# Designing a minibinder for leucine-responsive regulatory protein

A phenylalanine on a target helix stands out at this site on leucine-responsive regulatory protein, an aromatic ring among acidic neighbours. The site also includes a strand, which pairs with the third strand of an 87-residue minibinder.

Target: MSRRPSGLDQIDRKILNRLQRDCRITNADLAAEVGTSAPSCMRRTRRLRAEGYIEREVALVNPEKVGSTLISISEVKLNNHERQARDNAIRHIRSIPEVTFCLNVTGDRDLMFVAMLSDMDEFAEKITEPLAVIPEIASINSYFAIKTIKFEPFLHFDETR

Starting binder: MKLSAEERFERAQRDLAALQRAAPRLSVREVVRRAGRALVAANGGSDKPDQHQYVTFRSGGWTLDIRYDTPDGRIVDITLENPNAAN

This is the structural model for those sequences.
């Protein structure tokens, strides 16, 4: 049996698509854009927030304007696969403010993470040093982005069905 | 009197070789920092076809491998490996 989330109709999907890109849009403008009345748009938006469909609202900083232009991608292999070893490595990586994204992954690696940094000096200080003291890590392989082609951490909802 | 691209690359190679000799007395952090600085200075390499070079350091019980582009000196990847990181 197909199970769709029963709380989202077409208007809700349009609202979610738009708010993920700009949550400061006025209710009047949002209502006009998604094709509903202002009272209906307000009620729907409040419900989407209250029910947790919208988890939180944040600002995205332009990395180039603040000099955060080095993006590293790191793959971590643990020396054993016990839960304790994984949890310890995750705890350390989670605590690094410059790490913006971290996943437990399938395949030959155990963890993957992305860090946003200013230069190789910062990579050495904020990434290499803290991880090199973690005894459960067998290896770390880091790559560096040449250019960001797309960064859109948004869920896309089909507005046409 | 500016160094040519080939002279900058050769200087970077000498700096990396010197760093290899110093690495056992340095932290892994310091090895990565110095290698990064040496390779940035090499930017603008030779006219030869783009190729990768490897340099290996040993520091703090880790093996650190850095792969970089020639002639640009761009770091392609860094691998930090601890062969003795058993349970």
């Amino acid at each position: 049996m197909s199970r769709r989330p029963s709380g989202l109709d077409q208007i809700d999907r349009k609202i979610l698509n738009r708010l993920q890109r700009d949550c400061r849009i006025t209710n009047a403008d949002l209502a006009a854009e998604v094709g509903t009345s202002a009272p209906s748009c307000m009620r729907r938006t409040r419900r989407l927030r209250a029910e947790g469909y919208i988890e939180r609202e944040v600002a995205l900083v332009n990395p180039e304007k603040v000099g955060s232009t080095l993006i590293s991608i790191s793959e971590v292999k643990l020396n054993n696969h016990e839960r304790q070893a994984r949890d310890n490595a995750i705890r350390h990586i989670r605590s690094i403010p410059e790490v913006t994204f971290c996943l437990n992954v399938t395949g030959d690696r155990d963890l993957m993470f992305v860090a946003m940094l200013s230069d190789m000096d910062e990579f050495a200080e904020k990434i290499t040093e803290p991880l090199a003291v973690i005894p459960e890590i067998a290896s770390i392989n880091s790559y560096f982005a040449i250019k960001t082609i797309k960064f859109e951490p948004f869920l896309h909802f089909d507005e046409t069905r | 009197m500016k160094l040519s691209a080939e002279e900058r690359f050769e200087r970077a190679q000498r700096d990396l070789a010197a760093l290899q000799r110093a690495a056992p007395r340095l932290s892994v952090r310091e090895v990565v920092r110095r290698a990064g600085r040496a390779l940035v200075a090499a930017n603008g390499g030779s006219d030869k076809p783009d190729q990768h070079q490897y340099v290996t350091f040993r520091s703090g019980g880790w093996t650190l491998d850095i792969r970089y582009d020639t002639p640009d000196g761009r770091i392609v990847d860094i691998t930090l490996e601890n062969p003795n990181a058993a349970n």

All structures and binding outcomes here are computed, not measured. That phenylalanine is F123. Residues numbered above 87 belong to the target, and the rest to the binder unless stated otherwise. Each variant is built on and compared with the current lead, initially the starting binder, and its mutations are kept only if it takes over.

## The paired strand and its approach loop

Q: Might the R37→F, D77→E variant be expected to bind more poorly?

A: Yes, much poorer binding is expected. Phenylalanine on helix 2 cannot keep R37's salt bridge to D121. On strand 3, E77 still meets Y143 and adds a hydrogen bond to N141. Elsewhere, R29 switches acidic partners and V32 loses F123 and T128, suggesting a displaced helix.

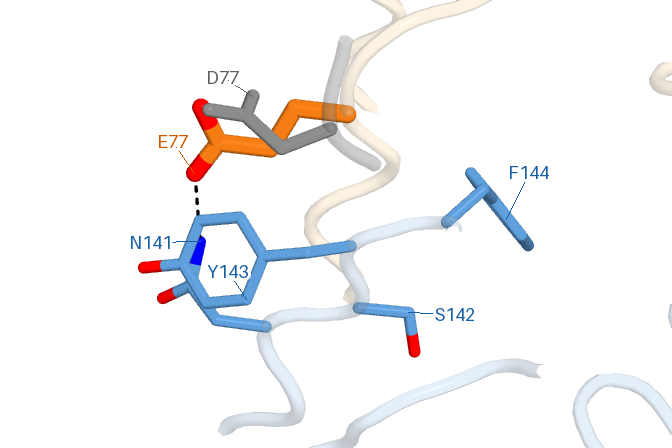
D77→E, with the old side chain gray, the new one orange, and target N141 to F144 blue. Each close-up shows one of several predicted models, with close polar atoms joined by dashes; the text counts only contacts that most of the models share.

Q: With I75→H and D77→Y, is binding tightened or loosened?

A: Greatly loosened, by the look of the prediction. Loop residue I75 lies against hydrophobic M120 and F144, and D77 against Y143. The variant cannot be placed reliably, so its contacts offer no explanation.

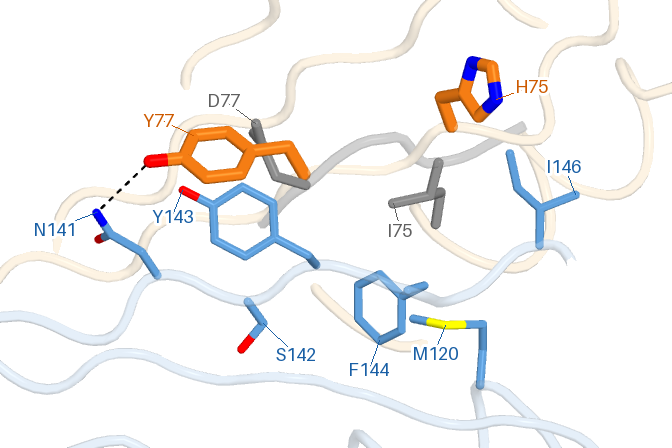
I75→H and D77→Y beside target M120, Y143 and F144.

## The facing helices

Q: Could you tell me whether R29→K with R33→K tends to improve or spoil binding?

A: It seems to do neither in the model. Both helix 2 positions stay positive. K29 preserves the salt bridge to E129, while K33 still touches D121 and adds a bridge to E125, without evident benefit.

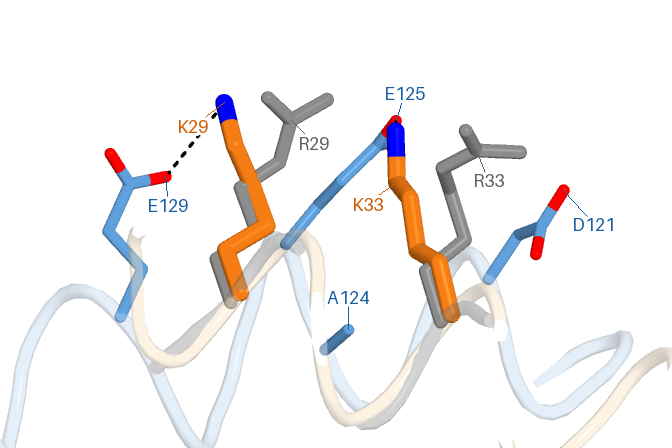
R29→K and R33→K with target D121, E125 and E129.

Q: Do V28→M and G36→N do anything to binding at all?

A: Not really; they are predicted to be neutral. On helix 2, M28 reaches beyond T128 to A132, and N36 rests on M120, which glycine only grazes. Losing the R29–E129 bridge and the V32–F123 contact may offset these gains.

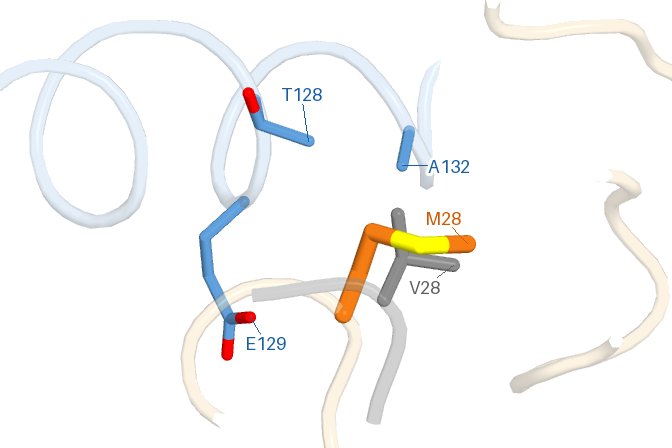
V28→M near target T128, E129 and A132.

Q: Might R37→K with N87→T be expected to weaken binding?

A: No; binding should be similar. Lysine retains the bridge to D121, suggesting that either positive side chain serves. At the binder's tip, T87 merely brushes target N79, where N87 has no lasting contact.

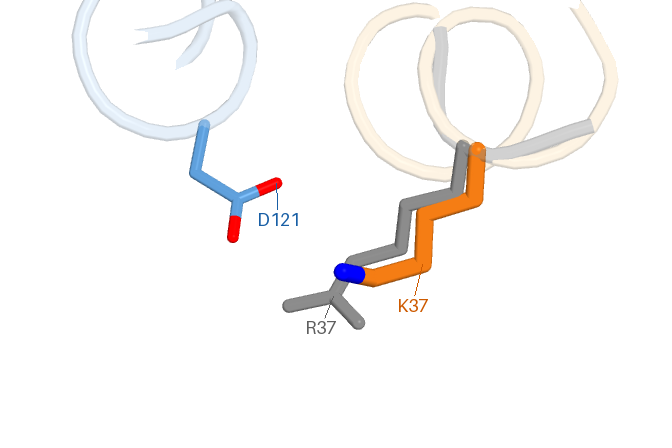
R37→K opposite target D121.

## Along the strand and beside F123

Q: With I75→V and T79→D, is binding tightened or loosened?

A: Loosened, according to the prediction. The shorter valine keeps F144 but loses M120. On strand 3, aspartate gives up threonine's hydrogen bond to N141. Either loss could be responsible.

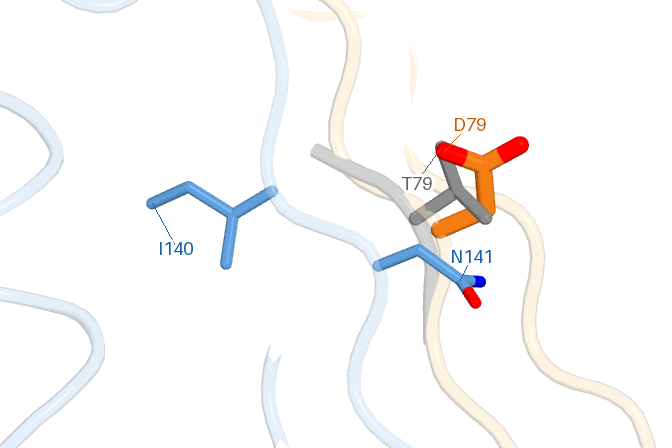
T79→D beside target I140 and N141.

Q: Would you say D77→W with A86→H improves or spoils binding?

A: It tends to spoil predicted binding. Tryptophan lies against Y143 as aspartate does, tail position 86 stays free of the target, and R74 gains contact with I146. These contacts do not explain the decline.

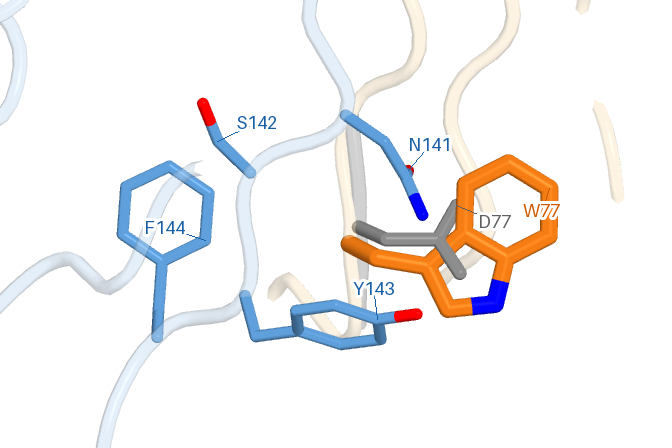
D77→W alongside target N141 to F144.

Q: Do R29→N and V32→H affect binding at all?

A: Yes, they weaken it sharply in the model. N29 replaces the E129 salt bridge with a hydrogen bond and leaves A124 and E125. H32 still meets F123 and A124 and hydrogen-bonds to T128, but a larger, polar ring may fit poorly in valine's hydrophobic space.

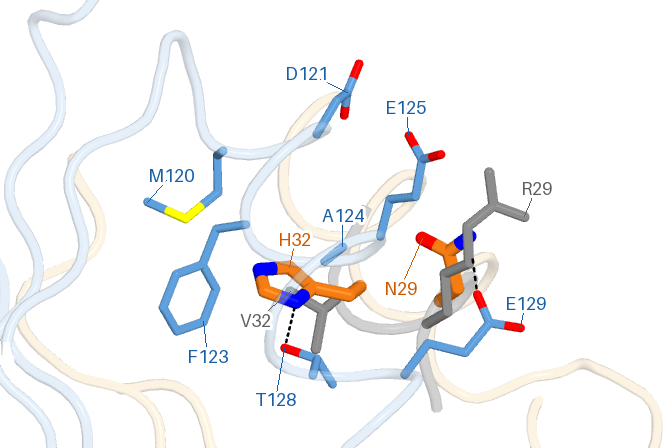
R29→N and V32→H facing target F123, A124, T128 and E129.

Q: Might the I78→R, N87→T variant bind more poorly?

A: Yes, far poorer binding is expected, and no dependable bound arrangement emerges. On strand 3, I78 sits against F123 and F144 while its backbone pairs with S142. Since N87→T is tolerated alongside R37→K, the likelier cause is a charge forced among aromatic rings.

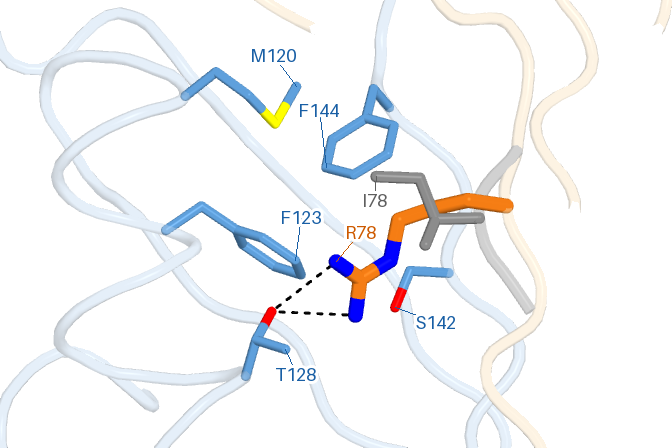
I78→R with target F123, S142 and F144.

## Around A132 and the strand's ends

Q: With R11→A and E81→R, is binding tightened or loosened?

A: Seemingly neither, as modelled. Position 11 on helix 1 has no lasting target contact either way. On strand 3, E81 rests against S139, whereas arginine only skims A138 and S139, so the charge reversal may be little felt.

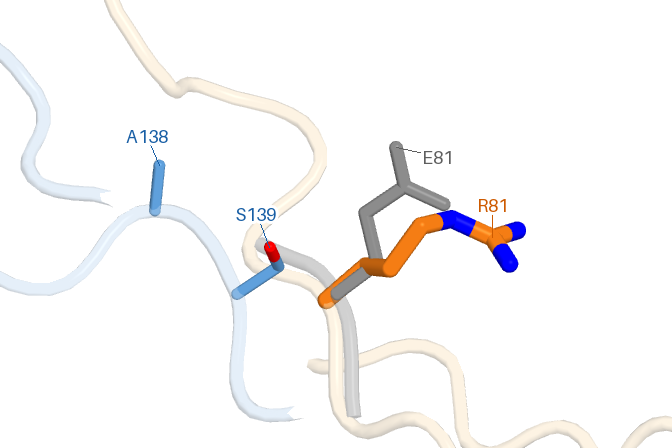
E81→R near target A138 and S139.

Q: Could you say whether W62→F with E81→V improves or spoils binding?

A: It is predicted to spoil it badly. W62 on strand 2 touches A132 and I137 and hydrogen-bonds to the A132 backbone. Phenylalanine, smaller and lacking the ring NH, keeps only the A132 packing. V81 scarcely reaches S139, and the V32–F123 and L80–I140 packing also disappears.

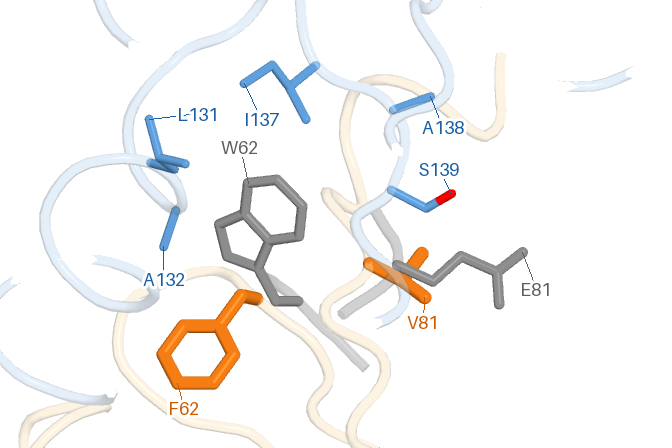
W62→F and E81→V beside target A132, I137 and S139.

Q: Do S4→T and L80→M do anything to binding?

A: Yes, they strengthen predicted binding, and this variant becomes the current lead. On strand 3, M80 keeps the backbone bond to I140, but its side chain meets T128 instead of A132 and I140. Loop position 4 stays off the target, so a better fit by flexible methionine is the likelier explanation, though it is not tested alone.

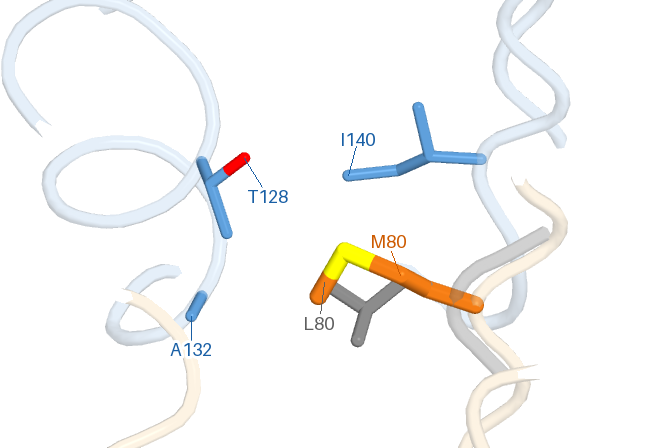
L80→M among target T128, A132 and I140.

Q: Might adding I75→E and E81→L be expected to weaken binding?

A: Yes, much weaker binding is expected. E75 leaves M120 and F144 for I146, plausibly because a carboxylate suits that greasy patch poorly. Position 81 only grazes A138 and S139 before and after.

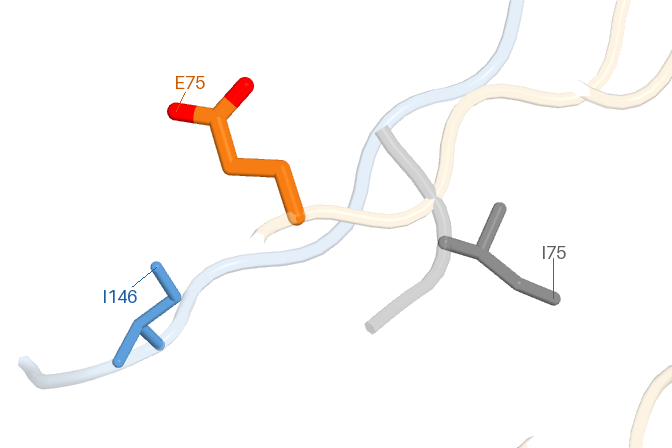
I75→E near target I146, with the old binder overlaid on the new pose.

Q: With W62→L and M80→H, is binding tightened or loosened?

A: Loosened greatly, the model suggests. L62 touches A132 but loses the hydrogen bond and I137. The more polar H80 keeps its backbone pairing but shifts its packing from T128 to I140. The R37–D121 bridge also breaks.

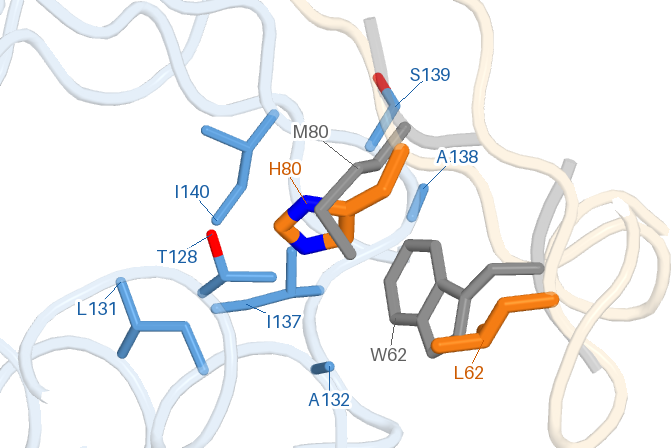
W62→L and M80→H with target T128, A132, I137 and I140.

## The helix face around A124 and T128

Q: Can you tell me whether R29→K with D77→L improves or spoils binding?

A: It is predicted to do neither. Lysine reproduces arginine's contacts, including the E129 bridge. Leucine keeps Y143 and adds N141, so position 77 apparently need not be acidic.

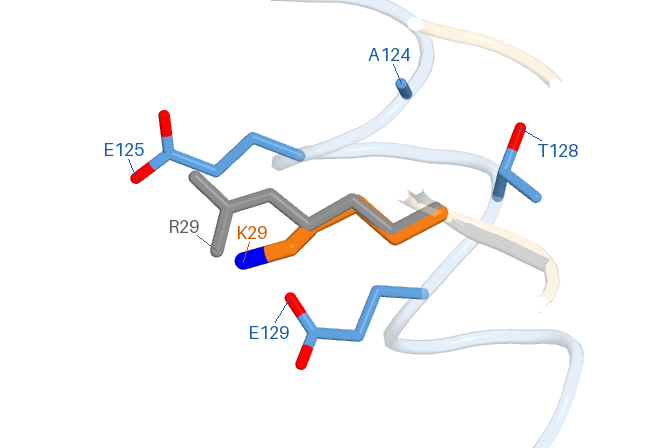
R29→K facing target A124, E125 and E129.

Q: Do R29→A and E81→R change binding at all?

A: Yes, they strengthen modelled binding, and both join T4 and M80 in the current lead. Alanine gives up A124, E125 and the salt bridge, settling against T128 and E129. Position 81 still only brushes the target. A small residue at 29 may let the helices sit together more comfortably, but neither mutation is tested alone.

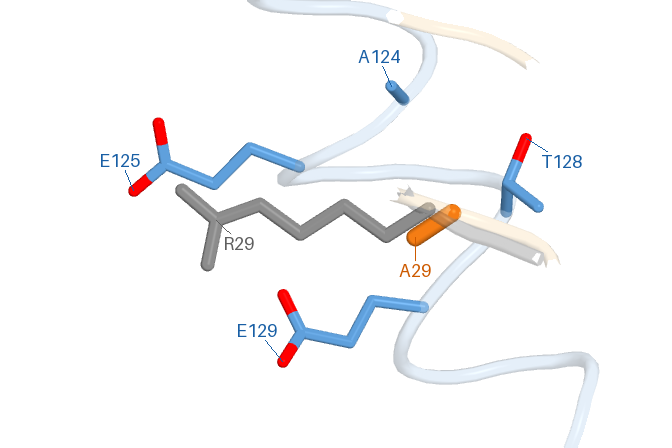
R29→A beside target A124, E125, T128 and E129.

Q: Might the V32→L, N82→M variant bind more poorly?

A: Yes, poorer binding is expected. L32 adds M120 to valine's F123 and A124 contacts. Loop residue M82 keeps the backbone bond to A138 and reaches A132 and I137, while W62 loses its packing and hydrogen bond with A132. Methionine may be crowding out the tryptophan.

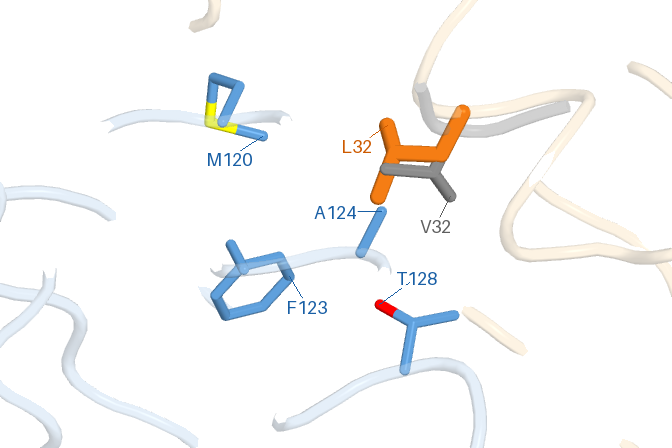
V32→L with target M120, F123, A124 and T128.

Q: With V32→L and W62→F, is binding tightened or loosened?

A: Loosened, going by the prediction. L32 gains M120 and T128, but F62 holds none of tryptophan's contacts. As in the previous variant, A29 moves from T128 to A124, hinting that leucine nudges the helix.

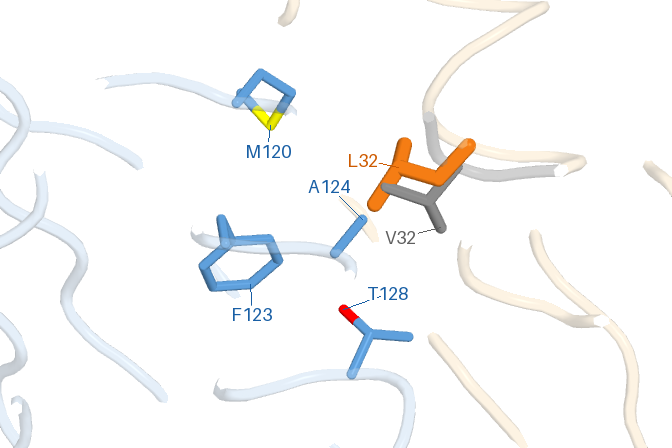
V32→L near target M120, F123, A124 and T128.

## The whole interface

The best design overall carries S4→T, R29→A, L80→M and E81→R. Its interface is confidently modelled, and it is predicted to bind better than the start.

Final binder: MKLTAEERFERAQRDLAALQRAAPRLSVAEVVRRAGRALVAANGGSDKPDQHQYVTFRSGGWTLDIRYDTPDGRIVDITMRNPNAAN

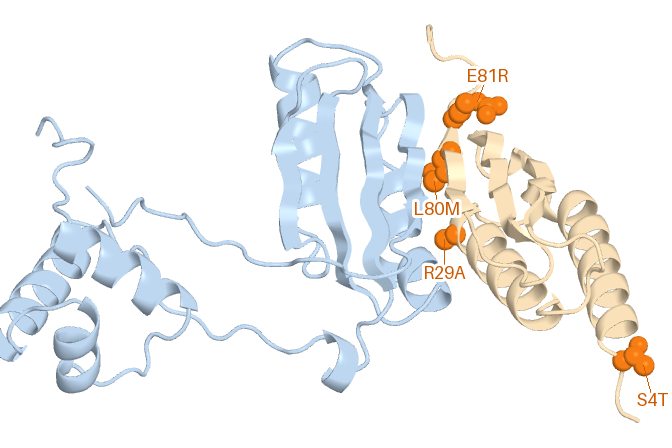
The final complex, with the target pale blue, the binder pale orange and the changed side chains as orange spheres.

The predictions favor backbone pairing from binder positions 78, 80 and 82 to target S142, I140 and A138, supported by hydrophobic side chains: isoleucines at 75 and 78 near F144, methionine at 80 near T128, and compact valine at 32 against F123. They also favor tryptophan at 62 for its hydrogen bond to A132, threonine at 79 for N141, and a positive charge at 37 for D121. Alanine serves at 29 without a salt bridge, and 81 accepts arginine.

Because the mutations come in pairs, these preferences are inferences. They argue against charged or polar residues at 32, 75, 78 and 80, smaller replacements for W62, and large aromatics at 77. Extra contacts alone do not ensure better predicted binding.